User: The target is acyl carrier protein from Sphingomonas, and the binder is an antibody Fv, numbered sequentially along each chain.

Target sequence: MKSDAEILSDLQPIFDDIFGDESVTLSAETTSDDVATWDSVAHVSLIVGVEKQFDIMFDPDEIMEMENVGALIEAIQTKTANGG

Starting VH and VL: VH: QVQLTESGPGLVAPSQSLSITCTVSGFSLTSNRVHWVRQPPGKGLEWLVVISYKDKKYYNSALKSRLSISKDNSKSQVFLKMNSLQTDDTAMYYCARSSQPGYWGQGTTLTVSS VL: DIELTQSPATLSVTPGDSVSLSCRASQSIDLYLHWYQQKSHESPRLLIKYAFVLESGIPSRFSGSGSGTDFTLSINSVETEDFGMYFCQQALGYPLTFGGGTKLEIK

A model of the two together, with the target as the first chain:
Amino acid sequence: MKSDAEILSDLQPIFDDIFGDESVTLSAETTSDDVATWDSVAHVSLIVGVEKQFDIMFDPDEIMEMENVGALIEAIQTKTANGG
Amino acid sequence: QVQLTESGPGLVAPSQSLSITCTVSGFSLTSNRVHWVRQPPGKGLEWLVVISYKDKKYYNSALKSRLSISKDNSKSQVFLKMNSLQTDDTAMYYCARSSQPGYWGQGTTLTVSS
Amino acid sequence: DIELTQSPATLSVTPGDSVSLSCRASQSIDLYLHWYQQKSHESPRLLIKYAFVLESGIPSRFSGSGSGTDFTLSINSVETEDFGMYFCQQALGYPLTFGGGTKLEIK
Repeated sequence: MKSDAEILSDLQPIFDDIFGDESVTLSAETTSDDVATWDSVAHVSLIVGVEKQFDIMFDPDEIMEMENVGALIEAIQTKTANGG
Repeated sequence: QVQLTESGPGLVAPSQSLSITCTVSGFSLTSNRVHWVRQPPGKGLEWLVVISYKDKKYYNSALKSRLSISKDNSKSQVFLKMNSLQTDDTAMYYCARSSQPGYWGQGTTLTVSS
Repeated sequence: DIELTQSPATLSVTPGDSVSLSCRASQSIDLYLHWYQQKSHESPRLLIKYAFVLESGIPSRFSGSGSGTDFTLSINSVETEDFGMYFCQQALGYPLTFGGGTKLEIK
């Protein structure tokens, strides 16, 4: 089971790969407003990267409910906590 | 290995109820959603219902009054029930993991015939 | 409900041809569209997710494009194993919906 800090550490390279020089140091409060290039394509790229990294799959309501990186961390923890 | 296996009655008379079971392995129902999708012979796919890991349920709008879904996490089973069957409910019934169903069962055929 | 319209209903081609299949949504679904292949007597197989992301294990001759309401599945140089049905599915929200399908058949 990964902690919030461990998941943040795993997420940082994924964000850096997608956003390059526009990337930020992640916190649970980070939102799309903090990254100028976080458009729909970048968002999908992020979802796919996370799905690959953690071997999970997101559903429509989970994607739509992600307000910030904290919500993403919580979704990852839920999906990995129960063997999936 | 992720696997889903459907089992059901095969042949049912009109006005009776369908009850089919999806048995899953390789993932947990406490962290994954399961969908039911059907396909009438020679026709397209029709999404029926999903049950979430938190037991939230979303239904096909046209079929909502006839459908119910439940699960038993400890037995790794998801149950679909459909009431008031008619001949146009004849179809292959699939269960699938999540809304991105890279993992589908083989399907079970339901024939509704008098 | 979000309706998906696939065209053409049937596409007859010779192996080696390049083809495009269309899916149009009744309202914007952004990039939340998936493409499936279904061969006779088989369960559907995911090909493309999120309009453009090729699923692992799918040949690179398959590609997807589009956003909003208009989406295309392209097959560069069709092979004999590619004949079958192709379905699009919106993944923006519940209830989930599928297109009516395009049959890709040998000419």

All structures and outcomes here come from computation; nothing about binding has been measured in the laboratory. Trial 1 combines two CDR-H3 mutations, VH S99D and VH Y103G. How does the pair fare?

Model: It is predicted to weaken binding, so the starting design stays the reference. There, VH S99 lightly touches F58 and D59 of the target, and VH Y103 makes slight contact with the target's M57. The variant has no dependable modelled pose, so its new contacts can't be read. One plausible reason is charge: S99D puts an acid beside the target's own acid, D59. Y103G also removes an aromatic side chain, and the trial doesn't separate the two effects.

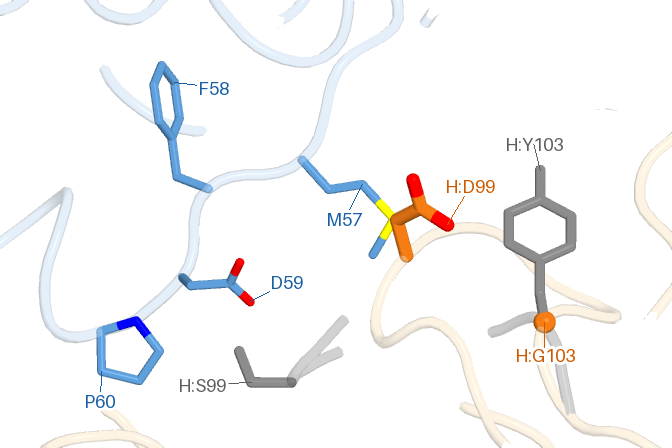
VH S99D and Y103G near target M57, F58, D59 and P60, with the variant laid onto the earlier design's pose; old side chains are gray, new ones orange and target residues blue. Throughout, dashed lines are the polar contacts of just the one model drawn; the description keeps to bonds found in a majority of the models.

User: Trial 2 changes one residue in each chain: VH S98G in CDR-H3 and VL G93N in CDR-L3. What happens?

Model: Together they are predicted to weaken binding by a wide margin, and the reference is unchanged. In the reference, VH S98 lightly touches the target's M57 and D59, while VL G93 grazes the target's P60. Again the variant's placement is too uncertain to list new contacts. S98G takes away a small polar side chain next to an acid, which may matter, but G93N could be just as responsible.

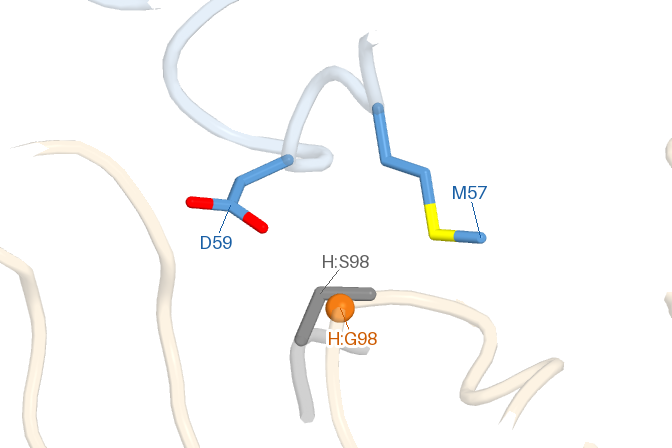
VH S98G beside target M57 and D59.

User: Trial 3 brings in two phenylalanines, VH P101F in CDR-H3 and VL L92F in CDR-L3. Does the larger aromatic side chain suit these positions?

Model: As a pair, they are predicted to strengthen binding, and the double mutant becomes the reference. VL L92 only skims the target's P60 and M64, whereas VL F92 packs firmly against M64. A bulky hydrophobic side chain facing methionine is a reasonable match, so this may contribute. VH position 101 has no lasting target contact before or after. Elsewhere, VH Q100 gains an H-bond to the target's E51. The gain belongs to the pair, since neither mutation is tested alone here.

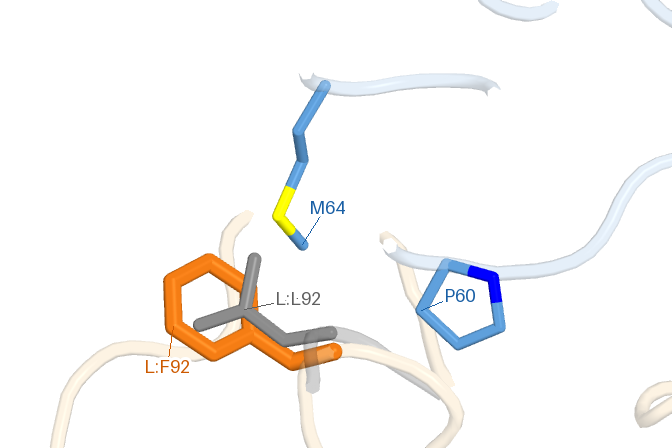
VL L92F beside target P60 and M64.

User: Trial 4 is a single mutation in CDR-L3, VL Y94T. Threonine keeps a hydroxyl but loses the ring. Is that enough?

Model: No: Y94T is predicted to weaken binding greatly, and the trial 3 design remains the reference. In it, VL Y94 forms an H-bond to the target's D59. No trustworthy pose emerges for the threonine variant, so the fate of that bond is unknown. Threonine is much smaller and has no aromatic ring, so it probably can't replace what tyrosine does here. With only one mutation made, the predicted loss can be assigned to this position.

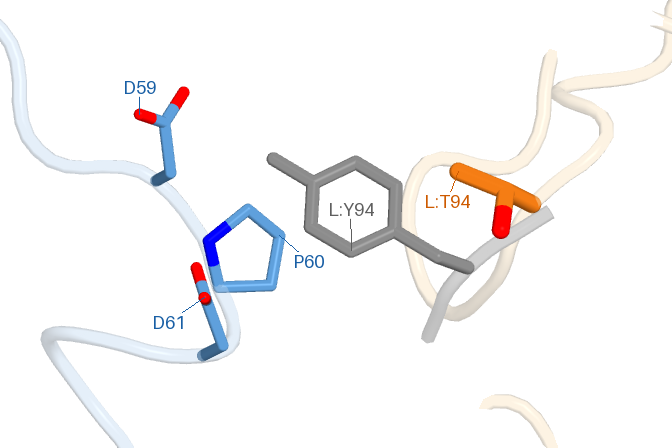
VL Y94T near target D59, P60 and D61.

User: Trial 5 replaces two VH tyrosines: Y53L in CDR-H2 and Y103R in CDR-H3. What does the reference make of losing both?

Model: The double mutant is predicted to strengthen binding and becomes the reference. The direct contacts don't explain why. VH Y53 has an H-bond to the target's E62 and packs on T78; VH L53 only brushes E62, T78 and K79. VH Y103 packs on the target's M57, while VH R103 has no stable contact. The one listed gain is elsewhere, an H-bond from VL Y94 to the target's D61. Arginine's positive charge near an acidic target surface might help at longer range, but that is an inference, and the pair shares the credit.

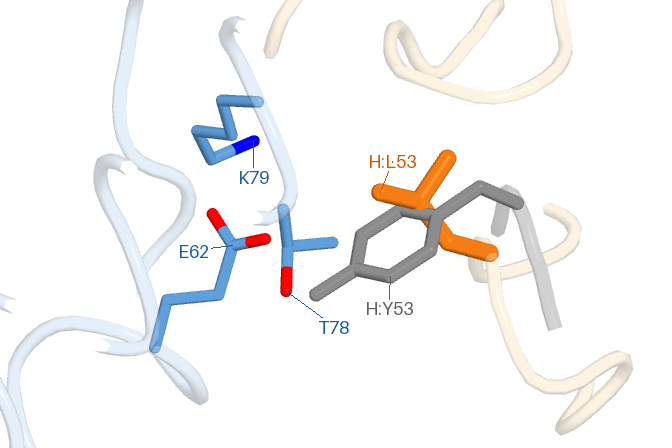
VH Y53L near target E62, T78 and K79.

User: Trial 6 takes that design and adds VH S31D in CDR-H1 and VL L31V in CDR-L1. An acid now sits near the target's K79. Does it pay off?

Model: The combination is predicted to weaken binding severely, so the trial 5 design stays the reference. VH S31 packs on the target's K79, but VH D31 merely touches K79 and N82, despite the opposite charges of D31 and K79. VL L31 packs on the target's S40, V41 and V44; the smaller V31 keeps only V44, probably because it covers less surface. Other contacts go too: VH R33 no longer packs on E62, and H-bonds from VH H35 to D59 and from VH Y58 to D61 disappear. How much each mutation contributes is unresolved.

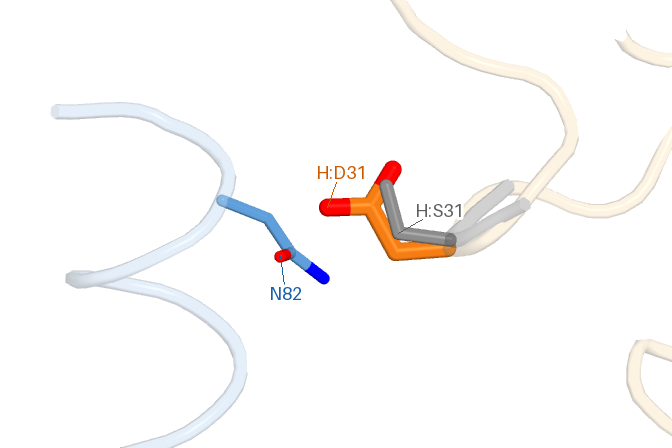
VH S31D near target N82, with the old binder laid onto the new pose.

User: Trial 7 is VH R33Y, again in CDR-H1. R33 faces a cluster of target acids, so this swaps a positive charge for a neutral aromatic. Which wins?

Model: Tyrosine does: R33Y is predicted to strengthen binding and is carried forward as the reference. VH R33 has salt bridges with the target's D59, D61 and E62 and packs on D59 and E62. VH Y33 gives up the salt bridges, but packs on all three acids and has an H-bond to D61. Nearby, VH S31 gains two H-bonds, one from its side chain to the backbone of T78 and one from its own backbone to K79. An aromatic side chain that can also H-bond may simply use this patch better than charge alone. This is a single mutation, so the predicted gain is its own.

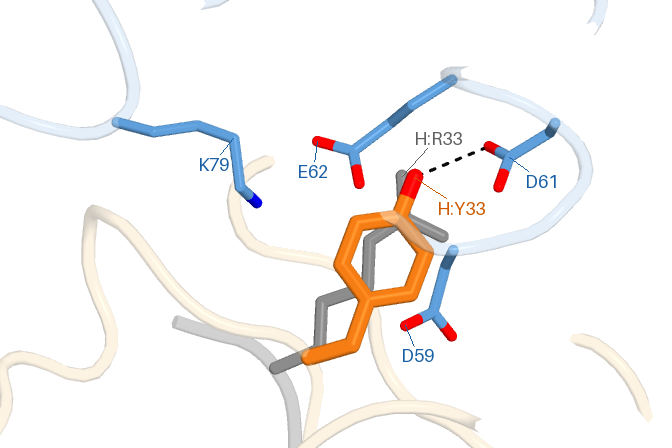
VH R33Y near target D59, D61, E62 and K79.

User: Trial 8 tests VH L53Y by itself, restoring the original CDR-H2 tyrosine in the new reference. Does it matter?

Model: Hardly: predicted binding is about unchanged, and the reference keeps L53. The tyrosine recovers its H-bond to the target's E62 and its packing on T78, where leucine only grazes E62, T78 and K79. At the same time, the H-bond from VH S31 to the backbone of T78 is lost. Those changes may roughly cancel. The result also shows that more contacts at one residue need not mean stronger predicted binding.

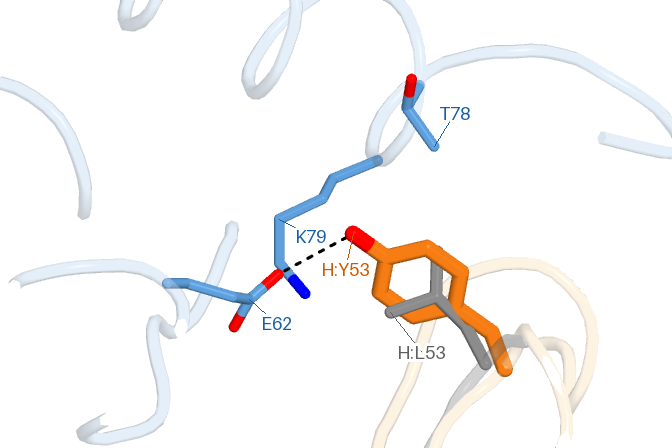
VH L53Y near target E62, T78 and K79.

User: Trial 9 pairs VH G102L in CDR-H3 with VL A91S in CDR-L3. Both residues are small, and neither does much at the interface. Are they free to change?

Model: Not as a pair. The two mutations are predicted to weaken binding heavily, and the reference stands. VH G102 has no lasting target contact, and VL A91 only touches the target's P60 lightly. The variant's pose can't be relied on, and the contacts don't explain so large a loss. Nor can it be assigned to either mutation.

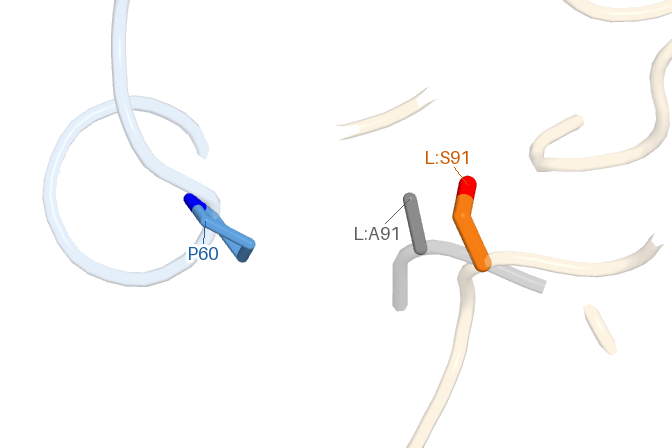
VL A91S beside target P60.

User: Trial 10 returns to VH L53Y, now joined by VL F92I in CDR-L3. What does the combination do?

Model: It is predicted to leave binding about the same, so the reference doesn't move. VH Y53 again has its H-bond to the target's E62 and packs on T78. VL F92 packs on the target's M64, but I92 only skims P60. VL K49, in the framework, gains packing on V48, while two H-bonds vanish: VH S31 to the backbone of T78, and VL Y94 to D61. This mixture of gains and losses fits a flat result, though the contacts can't prove that they balance.

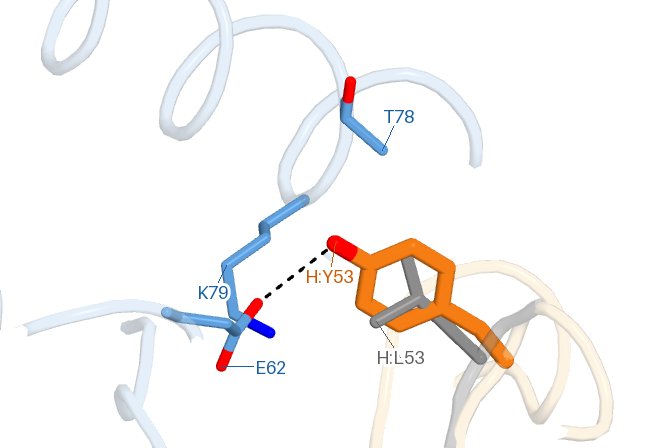
VH L53Y, from the pair with VL F92I, near target E62, T78 and K79.

User: Trial 11 combines VH F27Y in CDR-H1 with VL Y94L in CDR-L3. Leucine is larger than the threonine tried earlier at 94. Does that rescue the position?

Model: No, the pair is predicted to weaken binding by a large amount, and the reference is kept. VL Y94 has H-bonds to the target's D59 and D61 and packs on P60 and D61; VL L94 holds none of these contacts. Leucine's side chain can't form H-bonds, which probably hurts beside two acids. VL Y50 also loses its packing on I47 and its H-bond to E51. VH F27 gives up only a light touch on G84. The pair doesn't isolate Y94L, but Y94T alone also brings a large predicted loss.

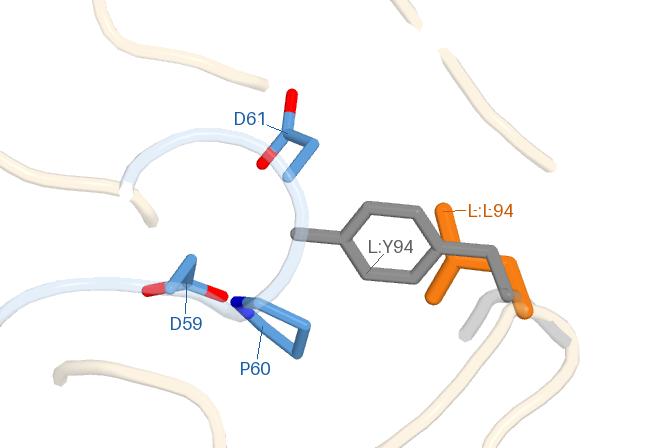
VL Y94L near target D59, P60 and D61.

User: Trial 12 tries VH Y33H in CDR-H1 together with VL A91L in CDR-L3. Can histidine stand in for the tyrosine?

Model: Apparently so, at least in this pairing: predicted binding is about unchanged. The reference keeps Y33 and A91. VH H33 packs on the target's D59, D61 and E62 and has an H-bond to D61, just as tyrosine does. Both side chains are aromatic and polar, which may be why they are interchangeable here. VL L91 touches the target's P60 as lightly as A91 did.

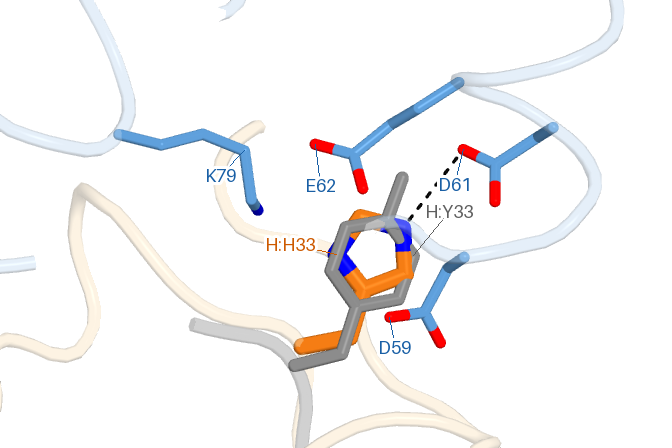
VH Y33H near target D59, D61, E62 and K79.

User: Trial 13 shrinks one side chain and enlarges another: VH L53A in CDR-H2 and VL L31Y in CDR-L1. Where does that lead?

Model: The pair is predicted to weaken binding, leaving the reference in place. VH L53 lightly touches the target's E62, T78 and K79, and the smaller A53 has no steady contact. VL Y31 packs on S40, V41 and V44, the same target residues as L31. The lost touches at 53 may matter, but the contacts don't settle which mutation is to blame.

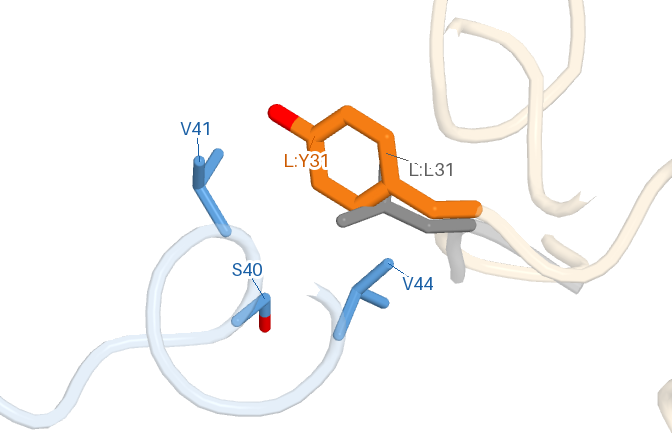
VL L31Y beside target S40, V41 and V44.

User: Trial 14 combines VH R97V in CDR-H3 with VL L96F in CDR-L3. A charge goes, and an aromatic arrives. What is the outcome?

Model: This pair, too, is predicted to weaken binding, and the reference holds. VH V97 still packs on the target's M57, as R97 does. VL L96 only grazes P60, while F96 packs on it. More packing appears around it: VL Y32 on M64, VL K49 on V48 and VL Y50 on I63. Against that, VH S98 loses its H-bond to D59, and VL Y50 loses its H-bond to E51 and its packing on I47. Losing polar links to two acids may outweigh the extra hydrophobic contact, but the two mutations remain entangled.

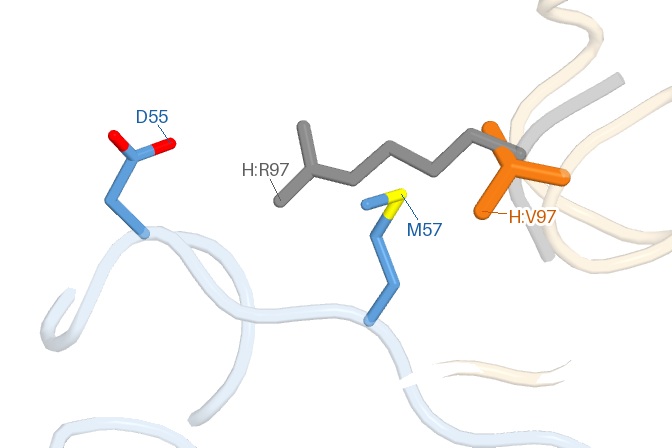
VH R97V near target D55 and M57.

User: Trial 15 takes VL F92I in CDR-L3 alone. Does the phenylalanine matter by itself?

Model: Not much, it seems: F92I is predicted to leave binding about the same, and the reference keeps F92. VL F92 packs on the target's M64, while I92 only lightly touches M64 and P60. The H-bond from VH S31 to the backbone of T78 is also lost. Since both side chains are hydrophobic, that general character may be enough here, with firm packing on M64 not essential.

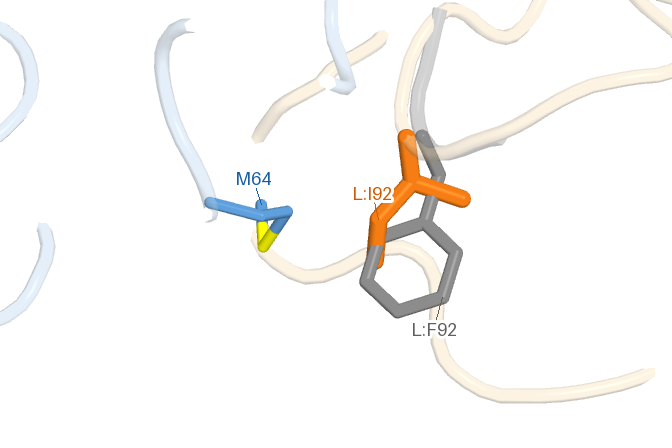
VL F92I beside target M64.

User: Which design is the overall best, and what does this target want from a binder?

Model: The best is the trial 7 design, which carries VH R33Y, Y53L, P101F and Y103R with VL L92F. It is predicted to bind far more strongly than the starting design.

Final VH and VL: VH: QVQLTESGPGLVAPSQSLSITCTVSGFSLTSNYVHWVRQPPGKGLEWLVVISLKDKKYYNSALKSRLSISKDNSKSQVFLKMNSLQTDDTAMYYCARSSQFGRWGQGTTLTVSS VL: DIELTQSPATLSVTPGDSVSLSCRASQSIDLYLHWYQQKSHESPRLLIKYAFVLESGIPSRFSGSGSGTDFTLSINSVETEDFGMYFCQQAFGYPLTFGGGTKLEIK

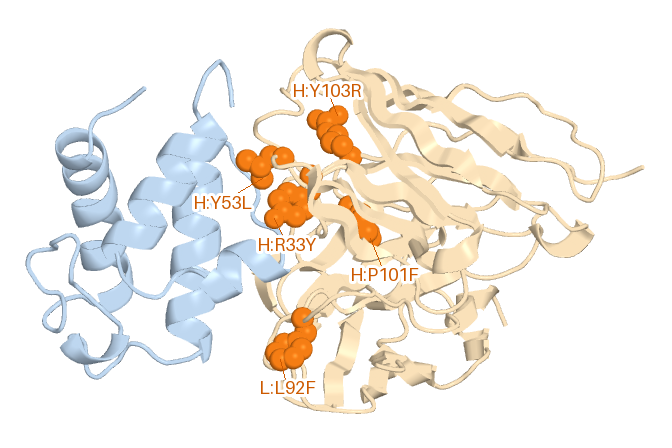
The whole final complex, with the target pale blue, the binder pale orange and the side chains that differ from the start shown as orange spheres.

The predictions favor a binder that answers two features of the target: an acidic patch (D59, D61, E62, with E51 nearby) and a hydrophobic surface (V41, V44, I47, V48, M57, M64).

For the acids, VL 94 is the clearest requirement. Keep tyrosine, which combines H-bonds with packing; threonine alone brings a large predicted loss, and leucine does so within a pair. At VH 33, a polar aromatic is favored: tyrosine improves on arginine, and histidine appears equivalent, though it was tried alongside another mutation. VH H35 and S98 have H-bonds to D59, and VH Q100 and VL Y50 to E51. These are worth preserving, although only S98 was mutated, and only in a pair.

For the hydrophobic surface, VL L31, Y50, F52 and V53 supply the packing. Leucine at VL 31 is a sound choice; valine covers less, and its pair fares much worse. VL 92 accepts phenylalanine or isoleucine.

VH 53 tolerates leucine or tyrosine, while alanine is doubtful. Keeping serine at VH 31 retains its links to T78 and K79. Arginine at VH 103 came in with a favorable pair, but its own share is unknown.

What to avoid, on these predictions, is losing the tyrosine at VL 94. With less certainty, because each was tested in a pair, also avoid an acid at VH 99 or VH 31, glycine at VH 98 and valine at VH 97. Even quiet positions need care: changing VH G102 and VL A91 together is predicted to be very costly, for reasons the contacts don't show.